# Designing an antibody Fv against chloroplast IF-1, one mutation at a time

Target, translation initiation factor IF-1, chloroplastic (possibly one domain of it): MKEQKLIHEGLITESLPNGMFWVRLDNEDLVLGYISGRIRRSSIRILPGDRVKIEVSRYDSTRGRIIYRLRNKDSNE

Starting design, an antibody Fv made of VH and VL: VH: EVQLLESGGGLVQPGGSLRLSCAASGITFDGINIMYWVRQAPGKGLEWIGSIIDGPIDTTYYADSAKGRFTISRDNSKNTLYLQMNSLRAEDTAVYYCARYESRGGRRKELWGQGTLVTVSS VL: DIQMTQSPSSLSASVGDRVTITCQASESSIYSSLAWYQQKPGKAPKLLIYRASKLQSGVPSRFSGSGSGTDFTLTISSLQPEDFATYYCQQSYLLPFSYLTFGGGTKVEIK

Folding the sequences together gives this model.
Amino acid sequence: MKEQKLIHEGLITESLPNGMFWVRLDNEDLVLGYISGRIRRSSIRILPGDRVKIEVSRYDSTRGRIIYRLRNKDSNE
Amino acid sequence: EVQLLESGGGLVQPGGSLRLSCAASGITFDGINIMYWVRQAPGKGLEWIGSIIDGPIDTTYYADSAKGRFTISRDNSKNTLYLQMNSLRAEDTAVYYCARYESRGGRRKELWGQGTLVTVSS
Amino acid sequence: DIQMTQSPSSLSASVGDRVTITCQASESSIYSSLAWYQQKPGKAPKLLIYRASKLQSGVPSRFSGSGSGTDFTLTISSLQPEDFATYYCQQSYLLPFSYLTFGGGTKVEIK
Repeated sequence: MKEQKLIHEGLITESLPNGMFWVRLDNEDLVLGYISGRIRRSSIRILPGDRVKIEVSRYDSTRGRIIYRLRNKDSNE
Repeated sequence: EVQLLESGGGLVQPGGSLRLSCAASGITFDGINIMYWVRQAPGKGLEWIGSIIDGPIDTTYYADSAKGRFTISRDNSKNTLYLQMNSLRAEDTAVYYCARYESRGGRRKELWGQGTLVTVSS
Repeated sequence: DIQMTQSPSSLSASVGDRVTITCQASESSIYSSLAWYQQKPGKAPKLLIYRASKLQSGVPSRFSGSGSGTDFTLTISSLQPEDFATYYCQQSYLLPFSYLTFGGGTKVEIK
């Protein structure tokens, strides 16, 4: 009840038109992802193979907002 | 209840073409549909042929054995998936299955058709 | 491509036996998912296990899956007459390298 949106981690599997992406969550759900305005403004480029954090509603699990590009285990920024 | 039914198989000469259909019934189109074709040559194992993901545009993927010869498409108005097979060869002889995949909340659902036989022979 | 090597290619066992089937991937991938399928003659494959160890709804609990990395196992804890079939492992996705690969199959025969 308190949380209507959950943050998941997933893999960008394909780039789509208009800033959209196929995102495979770690639980294997497939989600249509779109980038947040913050990511767009920061000039971060999202590519297939990138890992992301994505905000998904518990009530509409088919779409999500990509909020963060995760780093590889190297952690170097 | 959701069911998949393949059709369009038959006997064809090498170099010929066939179009297989996979009709879906009882499906709600809420959410993302992933559908794929798998074939099984007589007495052999399963071989994935290709997939389609239903989204803003159709996203398709093909096995190397199918690239350039086979095309997956769909018609949402008829709830039907197609496999267009061109330049058929003897090694394409198999039972062709269509399947539907869904994952929601980490729970996987799969549905398979009964298969349709394609025989490529002189 | 990730190749899946499945062992044994066939086996014979008695009702009540513990049966173990293995599947080895040619390389490890953190983005792949391993599934196990059962297929009876003249029928389409039926999903048993997904994500290496998750039991599909409606599948008897005598089936279990384990493993990670490159080595995976399907176990039938007490074989039943309805379990004679061919079993396949499958790597189920890796986008953008989206290939699904089946193992060669293991035929389980009842003695």

## The site

The structures and the binding outcomes here all come from a computer model; they are plausible predictions that no experiment has checked. Residues are numbered sequentially along each chain.

The face of the target that the antibody covers is mostly strand, with a few loop residues at its edges. It has two characters. One part is greasy: target residues P17, M20, W22, L30 and L32 offer nonpolar surface. The other is polar and charged: R24 is basic, E28 and D29 are acidic, and N27 sits beside them in a loop.

In the starting model, VH covers the greasy part with I32 and I34 from CDR-H1 and I53, P56 and I57 from CDR-H2. T59 and Y61 add hydrogen bonds to W22 and E14. CDR-H3 handles the acidic part: the side chain of S103 and the backbones of R104, G105 and G106 all hydrogen-bond to D29, while Y101 reaches R24 and E28. VL works along the edge, with Y31 against L11, S33 hydrogen-bonded to E28, R51 against N27 and E28, and L95 against T13.

Each step below makes one mutation in the best design so far. Try to guess each answer before reading it.

## VH G55Y

Q: Is binding better after G55Y in VH, or not?

A: Not. It's predicted to be worse, so G55 stays. This CDR-H2 glycine makes only slight contact with the target's W22. The new tyrosine does much more: it lies against W22 and R63 and hydrogen-bonds to R63. Its neighbours pay for that. I57 loses its packing on P17, and T59 loses both its contact with E14 and its hydrogen bond to W22, though Y61 gains some contact with E14. A likely reason is size: a bulky side chain where there was none seems to disturb contacts that were already working.

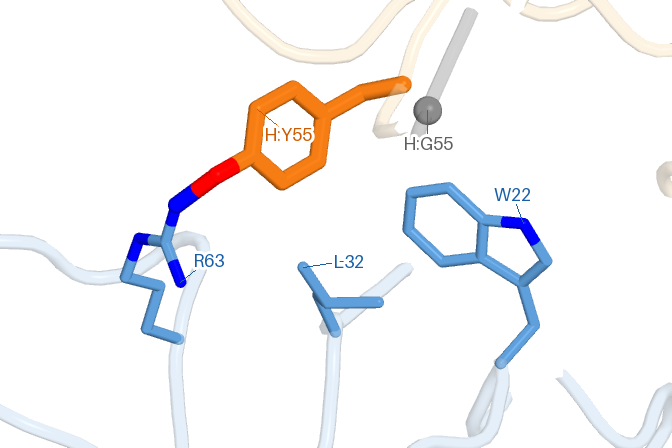
Close-up of VH G55Y with target residues W22, L32 and R63; the old side chain is gray, the new one orange and the target's residues blue. Throughout, dashed lines are the polar contacts of just the one model drawn; the text follows the consensus of the predictions, so the two can differ.

## VH Y101K

Q: Kindly let me know what you would expect Y101K in VH to do to the strength of binding, if anything.

A: Probably nothing; the prediction is about level, and the best design so far keeps Y101. In CDR-H3, this tyrosine hydrogen-bonds to the target's R24 and to the backbone of E28. Lysine makes no lasting contact with the target, so both bonds go. Since the prediction hardly moves, the inference is that those bonds contribute little here.

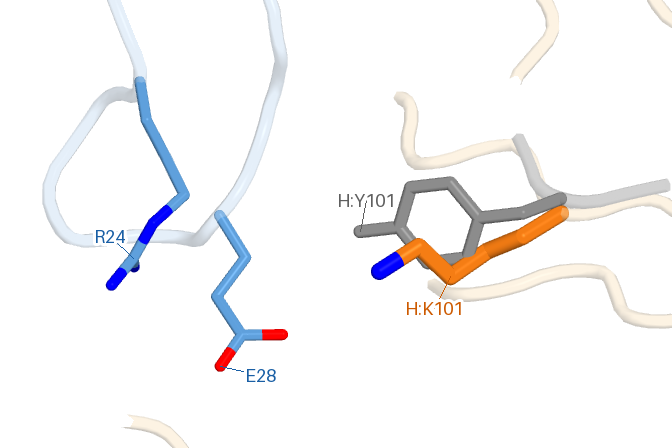
Close-up of VH Y101K with target residues R24 and E28.

## VH G105F

Q: Does G105F in VH reduce binding to the target?

A: No, binding is predicted to hold, at about the same level. The mutation is not carried forward. G105, in CDR-H3, uses its backbone to hydrogen-bond to the target's D29, and F105 keeps that bond because it does not depend on the side chain. The added ring rests against S61. That contact probably earns little, since serine is small and polar and offers an aromatic ring little nonpolar surface.

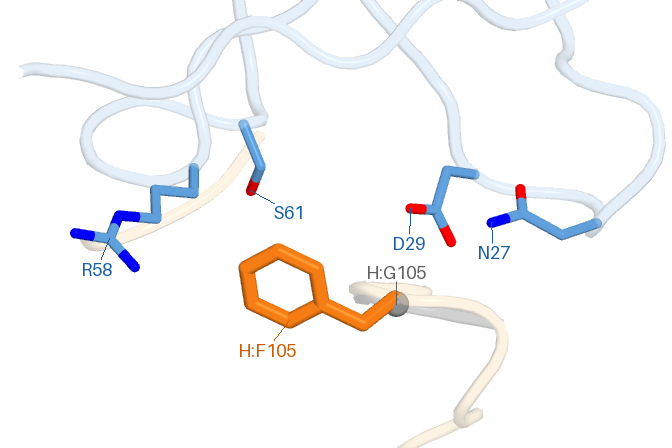
Close-up of VH G105F with target residues N27, D29, R58 and S61.

## VL S33T

Q: Is the S33T variant of VL a stronger binder?

A: No, it is predicted to bind about as well, and S33 remains in the best design so far. S33 sits in CDR-L1 and hydrogen-bonds to the target's E28. Threonine keeps that bond and also touches E28 with its slightly larger side chain. Over in VH, I57 picks up contact with L16. The likely reason for the level result is that serine and threonine carry the same hydroxyl group, so the main interaction survives.

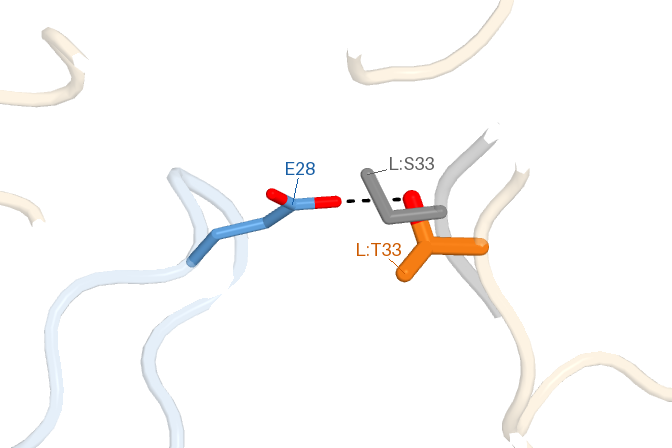
Close-up of VL S33T with target residue E28.

## VL L94F

Q: Is binding better after L94F in VL, or not?

A: Better, yes, by prediction. F94 is carried forward, and this becomes the best design so far. L94, in CDR-L3, makes no lasting contact with the target in the earlier model. Phenylalanine lies against R24. The inference is that a larger, aromatic side chain can cover a target residue that leucine leaves alone, and a flat ring is a reasonable partner for arginine's long side chain. No other contact changes, which makes this step easy to read.

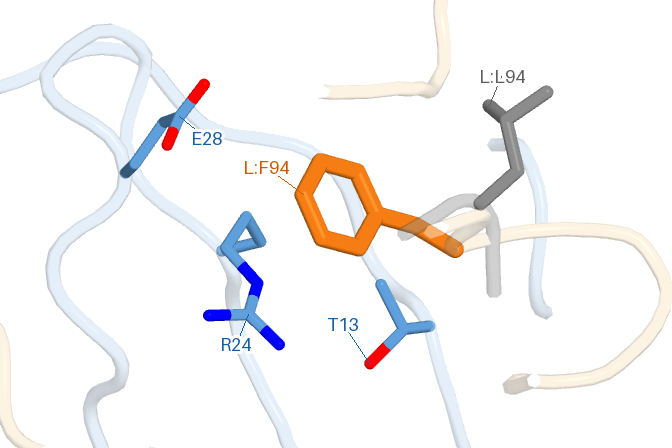
Close-up of VL L94F with target residues T13, R24 and E28.

## VL I30E

Q: Kindly let me know what you would expect I30E in VL to do to the strength of binding, if anything.

A: Probably nothing. The predicted strength is about the same, and I30 stays. This CDR-L1 position has no lasting contact with the target as isoleucine, and none as glutamate. Swapping a greasy side chain for an acidic one is a drastic change in chemistry, but it likely matters little where the side chain has no partner on the target.

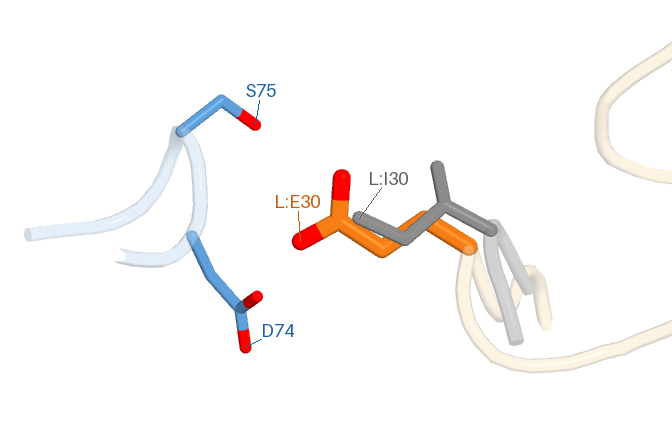
Close-up of VL I30E with target residues D74 and S75.

## VL R51S

Q: Does R51S in VL reduce binding to the target?

A: No, binding is predicted to hold at about the same level, and R51 is kept. R51, in CDR-L2, lies against the target's N27 and E28 and hydrogen-bonds to the backbone of N27. Serine is far smaller and gives all of that up, but it forms a hydrogen bond to E28 instead. Trading one polar interaction for another probably explains why so little changes.

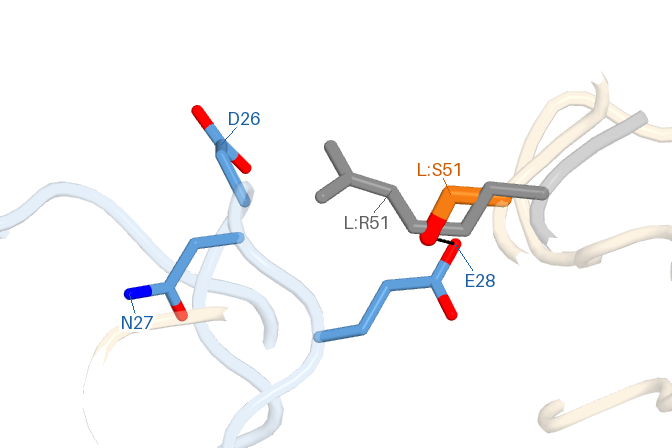
Close-up of VL R51S with target residues D26, N27 and E28.

## VH D54M

Q: Is the D54M variant of VH a stronger binder?

A: Yes, stronger, according to the model. M54 joins F94 in the best design so far. The contacts do not explain why. D54, in CDR-H2, only grazes the target's W22, and M54 has no lasting contact at all. Elsewhere, P96 of VL gains contact with E28 while I32 of VH loses its contact with L30. One tentative inference is that an acidic side chain without a partner on the target is no asset beside a greasy surface, so an uncharged one suits the spot better.

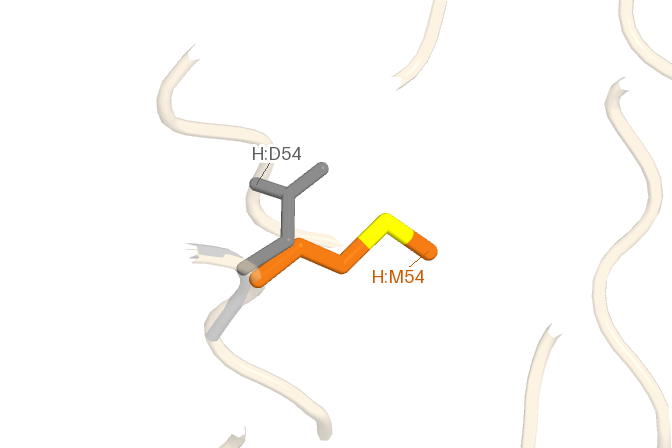
Close-up of VH D54M, where no target residue is close enough to be drawn.

## VH P56L

Q: Is binding better after P56L in VH, or not?

A: Not. It's predicted to be far worse, and P56 stays. This CDR-H2 proline nestles against the target's M20, W22 and L32. Leucine is nonpolar too, yet it keeps only slight contact with L32 and R63. I57 gains contact with L16, and P96 of VL loses E28. The probable lesson is that being greasy is not enough at this position: the compact proline matches this surface in a way that leucine does not.

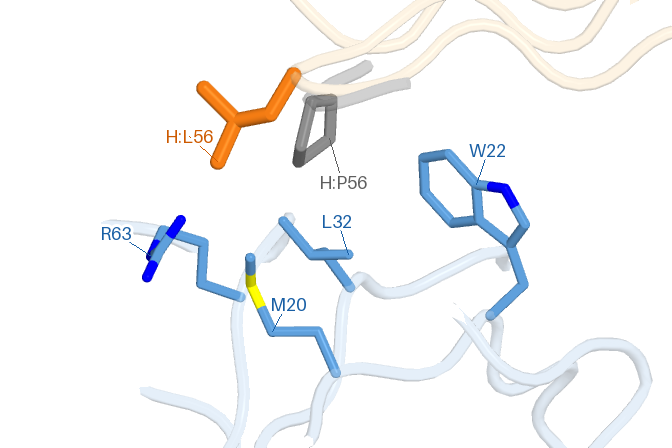
Close-up of VH P56L with target residues M20, W22, L32 and R63.

## VL R51V

Q: Kindly let me know what you would expect R51V in VL to do to the strength of binding, if anything.

A: Probably weaken it, so R51 stays. Valine still touches the target's E28 but loses N27. Other VL contacts go as well: the backbone hydrogen bonds from Y31 and F94 to R24, and P96's contact with E28. A likely reason is polarity. Serine, which holds level here, can hydrogen-bond to E28, whereas valine has nothing polar to offer a charged neighbour.

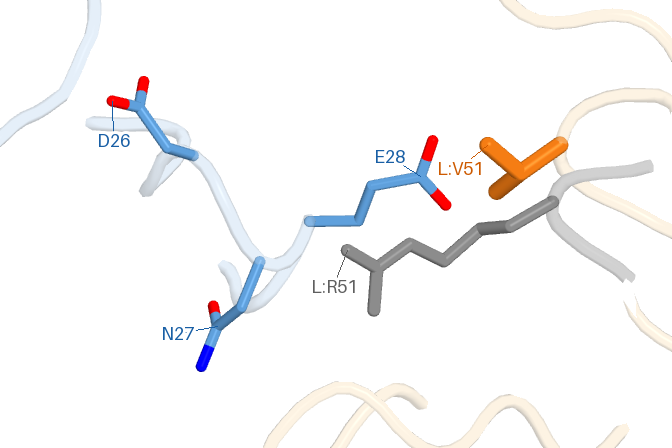
Close-up of VL R51V with target residues D26, N27 and E28.

## VH Y101R

Q: Does Y101R in VH reduce binding to the target?

A: No, binding is predicted to hold at about the same level, and Y101 stays. In the best design so far, Y101 hydrogen-bonds to the backbone of the target's E28; arginine makes no lasting contact. In VL, F94 now lies against R24, but the backbone bonds from Y31 and F94 to R24 disappear, as does P96's contact with E28. As with lysine, losing the tyrosine's bond seems to cost little.

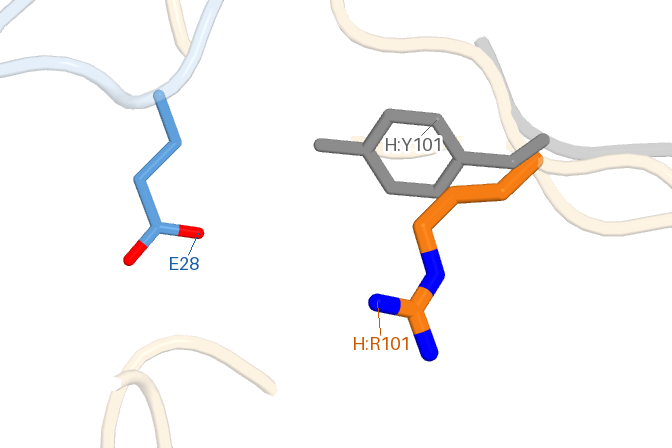
Close-up of VH Y101R with target residue E28.

## VL R51I

Q: Is the R51I variant of VL a stronger binder?

A: No, it's predicted to be a weaker binder, and R51 stays again. Isoleucine behaves much like valine, keeping contact with the target's E28 and losing N27. This time no other contact changes, so the loss is easier to place at this position. The inference is the same: a purely nonpolar side chain is a poor match for the polar N27 and the charged E28.

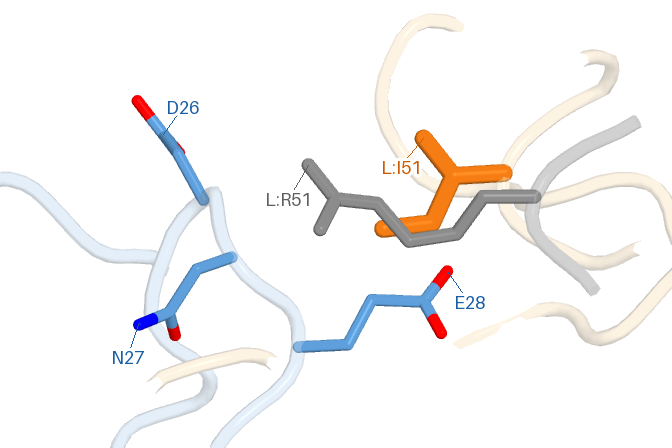
Close-up of VL R51I with target residues D26, N27 and E28.

## VH G106R

Q: Is binding better after G106R in VH, or not?

A: Not. It's much worse in the prediction, and G106 stays. The backbone of this CDR-H3 glycine hydrogen-bonds to the target's D29. With arginine that bond is gone, and the new side chain finds no lasting contact of its own, even with acidic residues nearby. The damage spreads: R104 loses its backbone bond to D29, R108 loses its salt bridge with E28, and Y31 of VL loses its backbone bond to R24. F94's new contact with R24 does not make up for it. The likely cause is bulk in a place where the loop has room only for a very small residue.

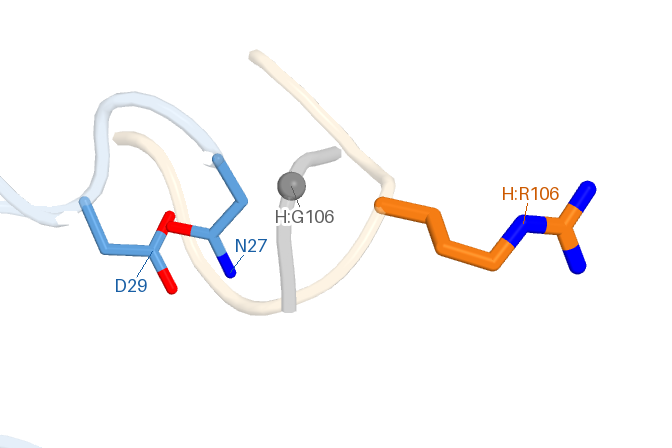
Close-up of VH G106R with target residues N27 and D29.

## VH P56R

Q: Kindly let me know what you would expect P56R in VH to do to the strength of binding, if anything.

A: Probably weaken it, so P56 is retained. Arginine gives up the proline's contacts with the target's M20, W22 and L32, and its positive charge ends up near the positive R63. In VL, F94 and L95 gain contact with R24 and P48, while the backbone bonds to R24 and P96's contact with E28 are lost. The simplest inference is that a charged side chain replaces a greasy one on a greasy surface, with repulsion from R63 as a further burden.

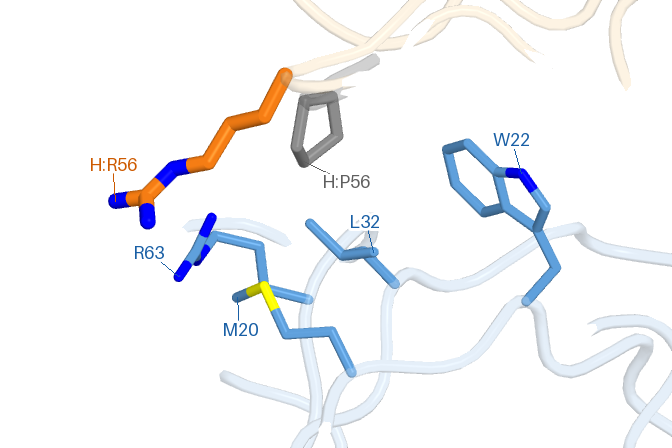
Close-up of VH P56R with target residues M20, W22, L32 and R63.

## VH Y101P

Q: Does Y101P in VH reduce binding to the target?

A: No, binding is predicted to hold, about level with the best design so far, which keeps Y101. Proline has no lasting contact here, so the bond to the backbone of the target's E28 is lost once more. Around it, I32 gains L32, and in VL F94 gains R24 and L95 gains L11, while the backbone bonds to R24 and P96's contact with E28 go. Lysine, arginine and proline have little in common, so the position itself seems tolerant.

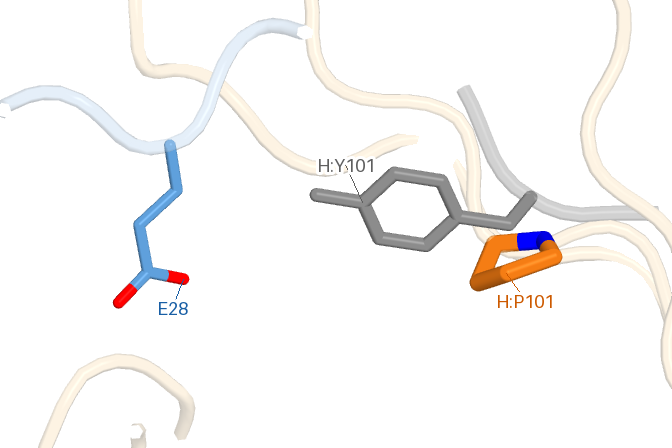
Close-up of VH Y101P with target residue E28.

## VL S33D

Q: Is the S33D variant of VL a stronger binder?

A: No, it's a weaker binder by prediction, and S33 stays. Serine's hydrogen bond to the target's E28 is replaced by an aspartate pressed against that same glutamate. Two negative charges side by side repel, which is the likely reason for the loss. F94 gains contact with R24, while the backbone bonds from Y31 and F94 to R24 and P96's contact with E28 vanish.

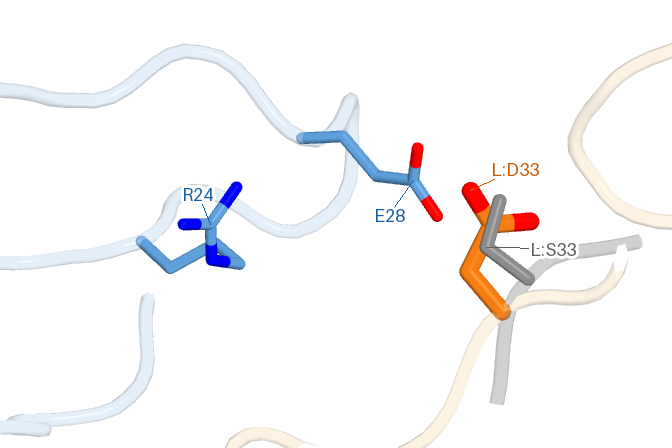
Close-up of VL S33D with target residues R24 and E28.

## VL I30E, now alongside F94 and M54

Q: Is binding better after I30E in VL, or not, now that the design also carries M54?

A: Not better; the prediction is essentially unchanged, and I30 stays. Neither isoleucine nor glutamate makes lasting contact with the target, just as before. Other VL contacts do shift: F94 gains R24 and L95 gains L11, while the backbone bonds to R24 and P96's contact with E28 are lost. Those changes leave the predicted strength about where it was.

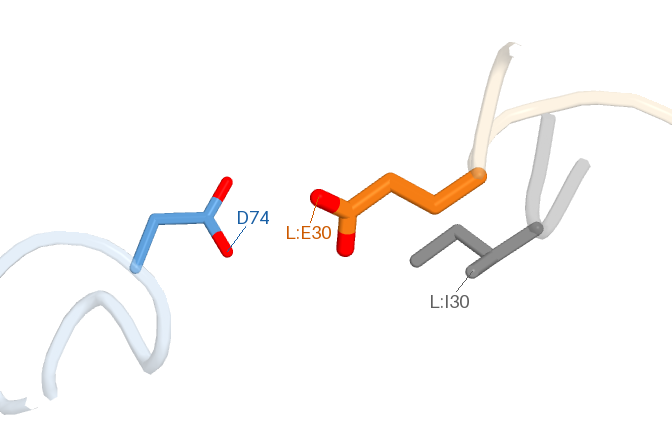
Close-up of VL I30E in the later design, with target residue D74.

## The best design

The best design overall carries two mutations, L94F in VL and D54M in VH. It is predicted to bind far better than the start, although the model is only moderately confident of the interface.

Final design, VH and VL: VH: EVQLLESGGGLVQPGGSLRLSCAASGITFDGINIMYWVRQAPGKGLEWIGSIIMGPIDTTYYADSAKGRFTISRDNSKNTLYLQMNSLRAEDTAVYYCARYESRGGRRKELWGQGTLVTVSS VL: DIQMTQSPSSLSASVGDRVTITCQASESSIYSSLAWYQQKPGKAPKLLIYRASKLQSGVPSRFSGSGSGTDFTLTISSLQPEDFATYYCQQSYFLPFSYLTFGGGTKVEIK

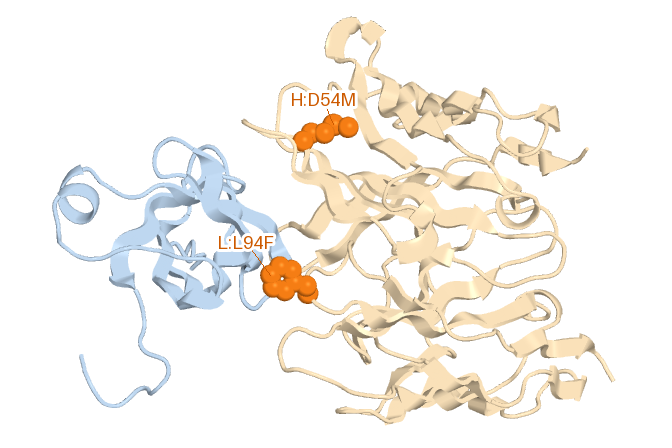
The whole final complex, with the target in pale blue, the binder in pale orange and the side chains that differ from the start as orange spheres.

## What this target wants from a binder

On the greasy part of the site, around the target's M20, W22 and L32, the predictions favor a compact nonpolar residue at VH 56. Proline fits; leucine and arginine both lose its contacts and are predicted to bind less well. Nearby, they favor keeping VH 55 small, since tyrosine there gains contacts of its own but costs others. At VH 54 they favor methionine over aspartate, for reasons the contacts leave open.

Around D29, they favor a CDR-H3 loop that presents its backbone. Glycine at VH 106 looks important, because arginine there removes several contacts at once. VH 105 is more forgiving and accepts phenylalanine without a predicted gain.

Along the VL edge, they favor an aromatic side chain at 94, near R24. Next to E28, they favor a small hydroxyl residue at 33, serine or threonine, and disfavor an acid. At 51 they favor a side chain that can form polar interactions, arginine or serine, over valine or isoleucine.

VH 101 and VL 30 look tolerant, so they are poor places to seek strength but may be free to change for other reasons. Contacts alone are also an imperfect guide: the VL backbone bonds to R24 vanish in several variants whose predicted binding holds. Finally, many contact residues, including VH I34, I53 and S103, are never mutated here, so their importance remains a reasonable guess from the model.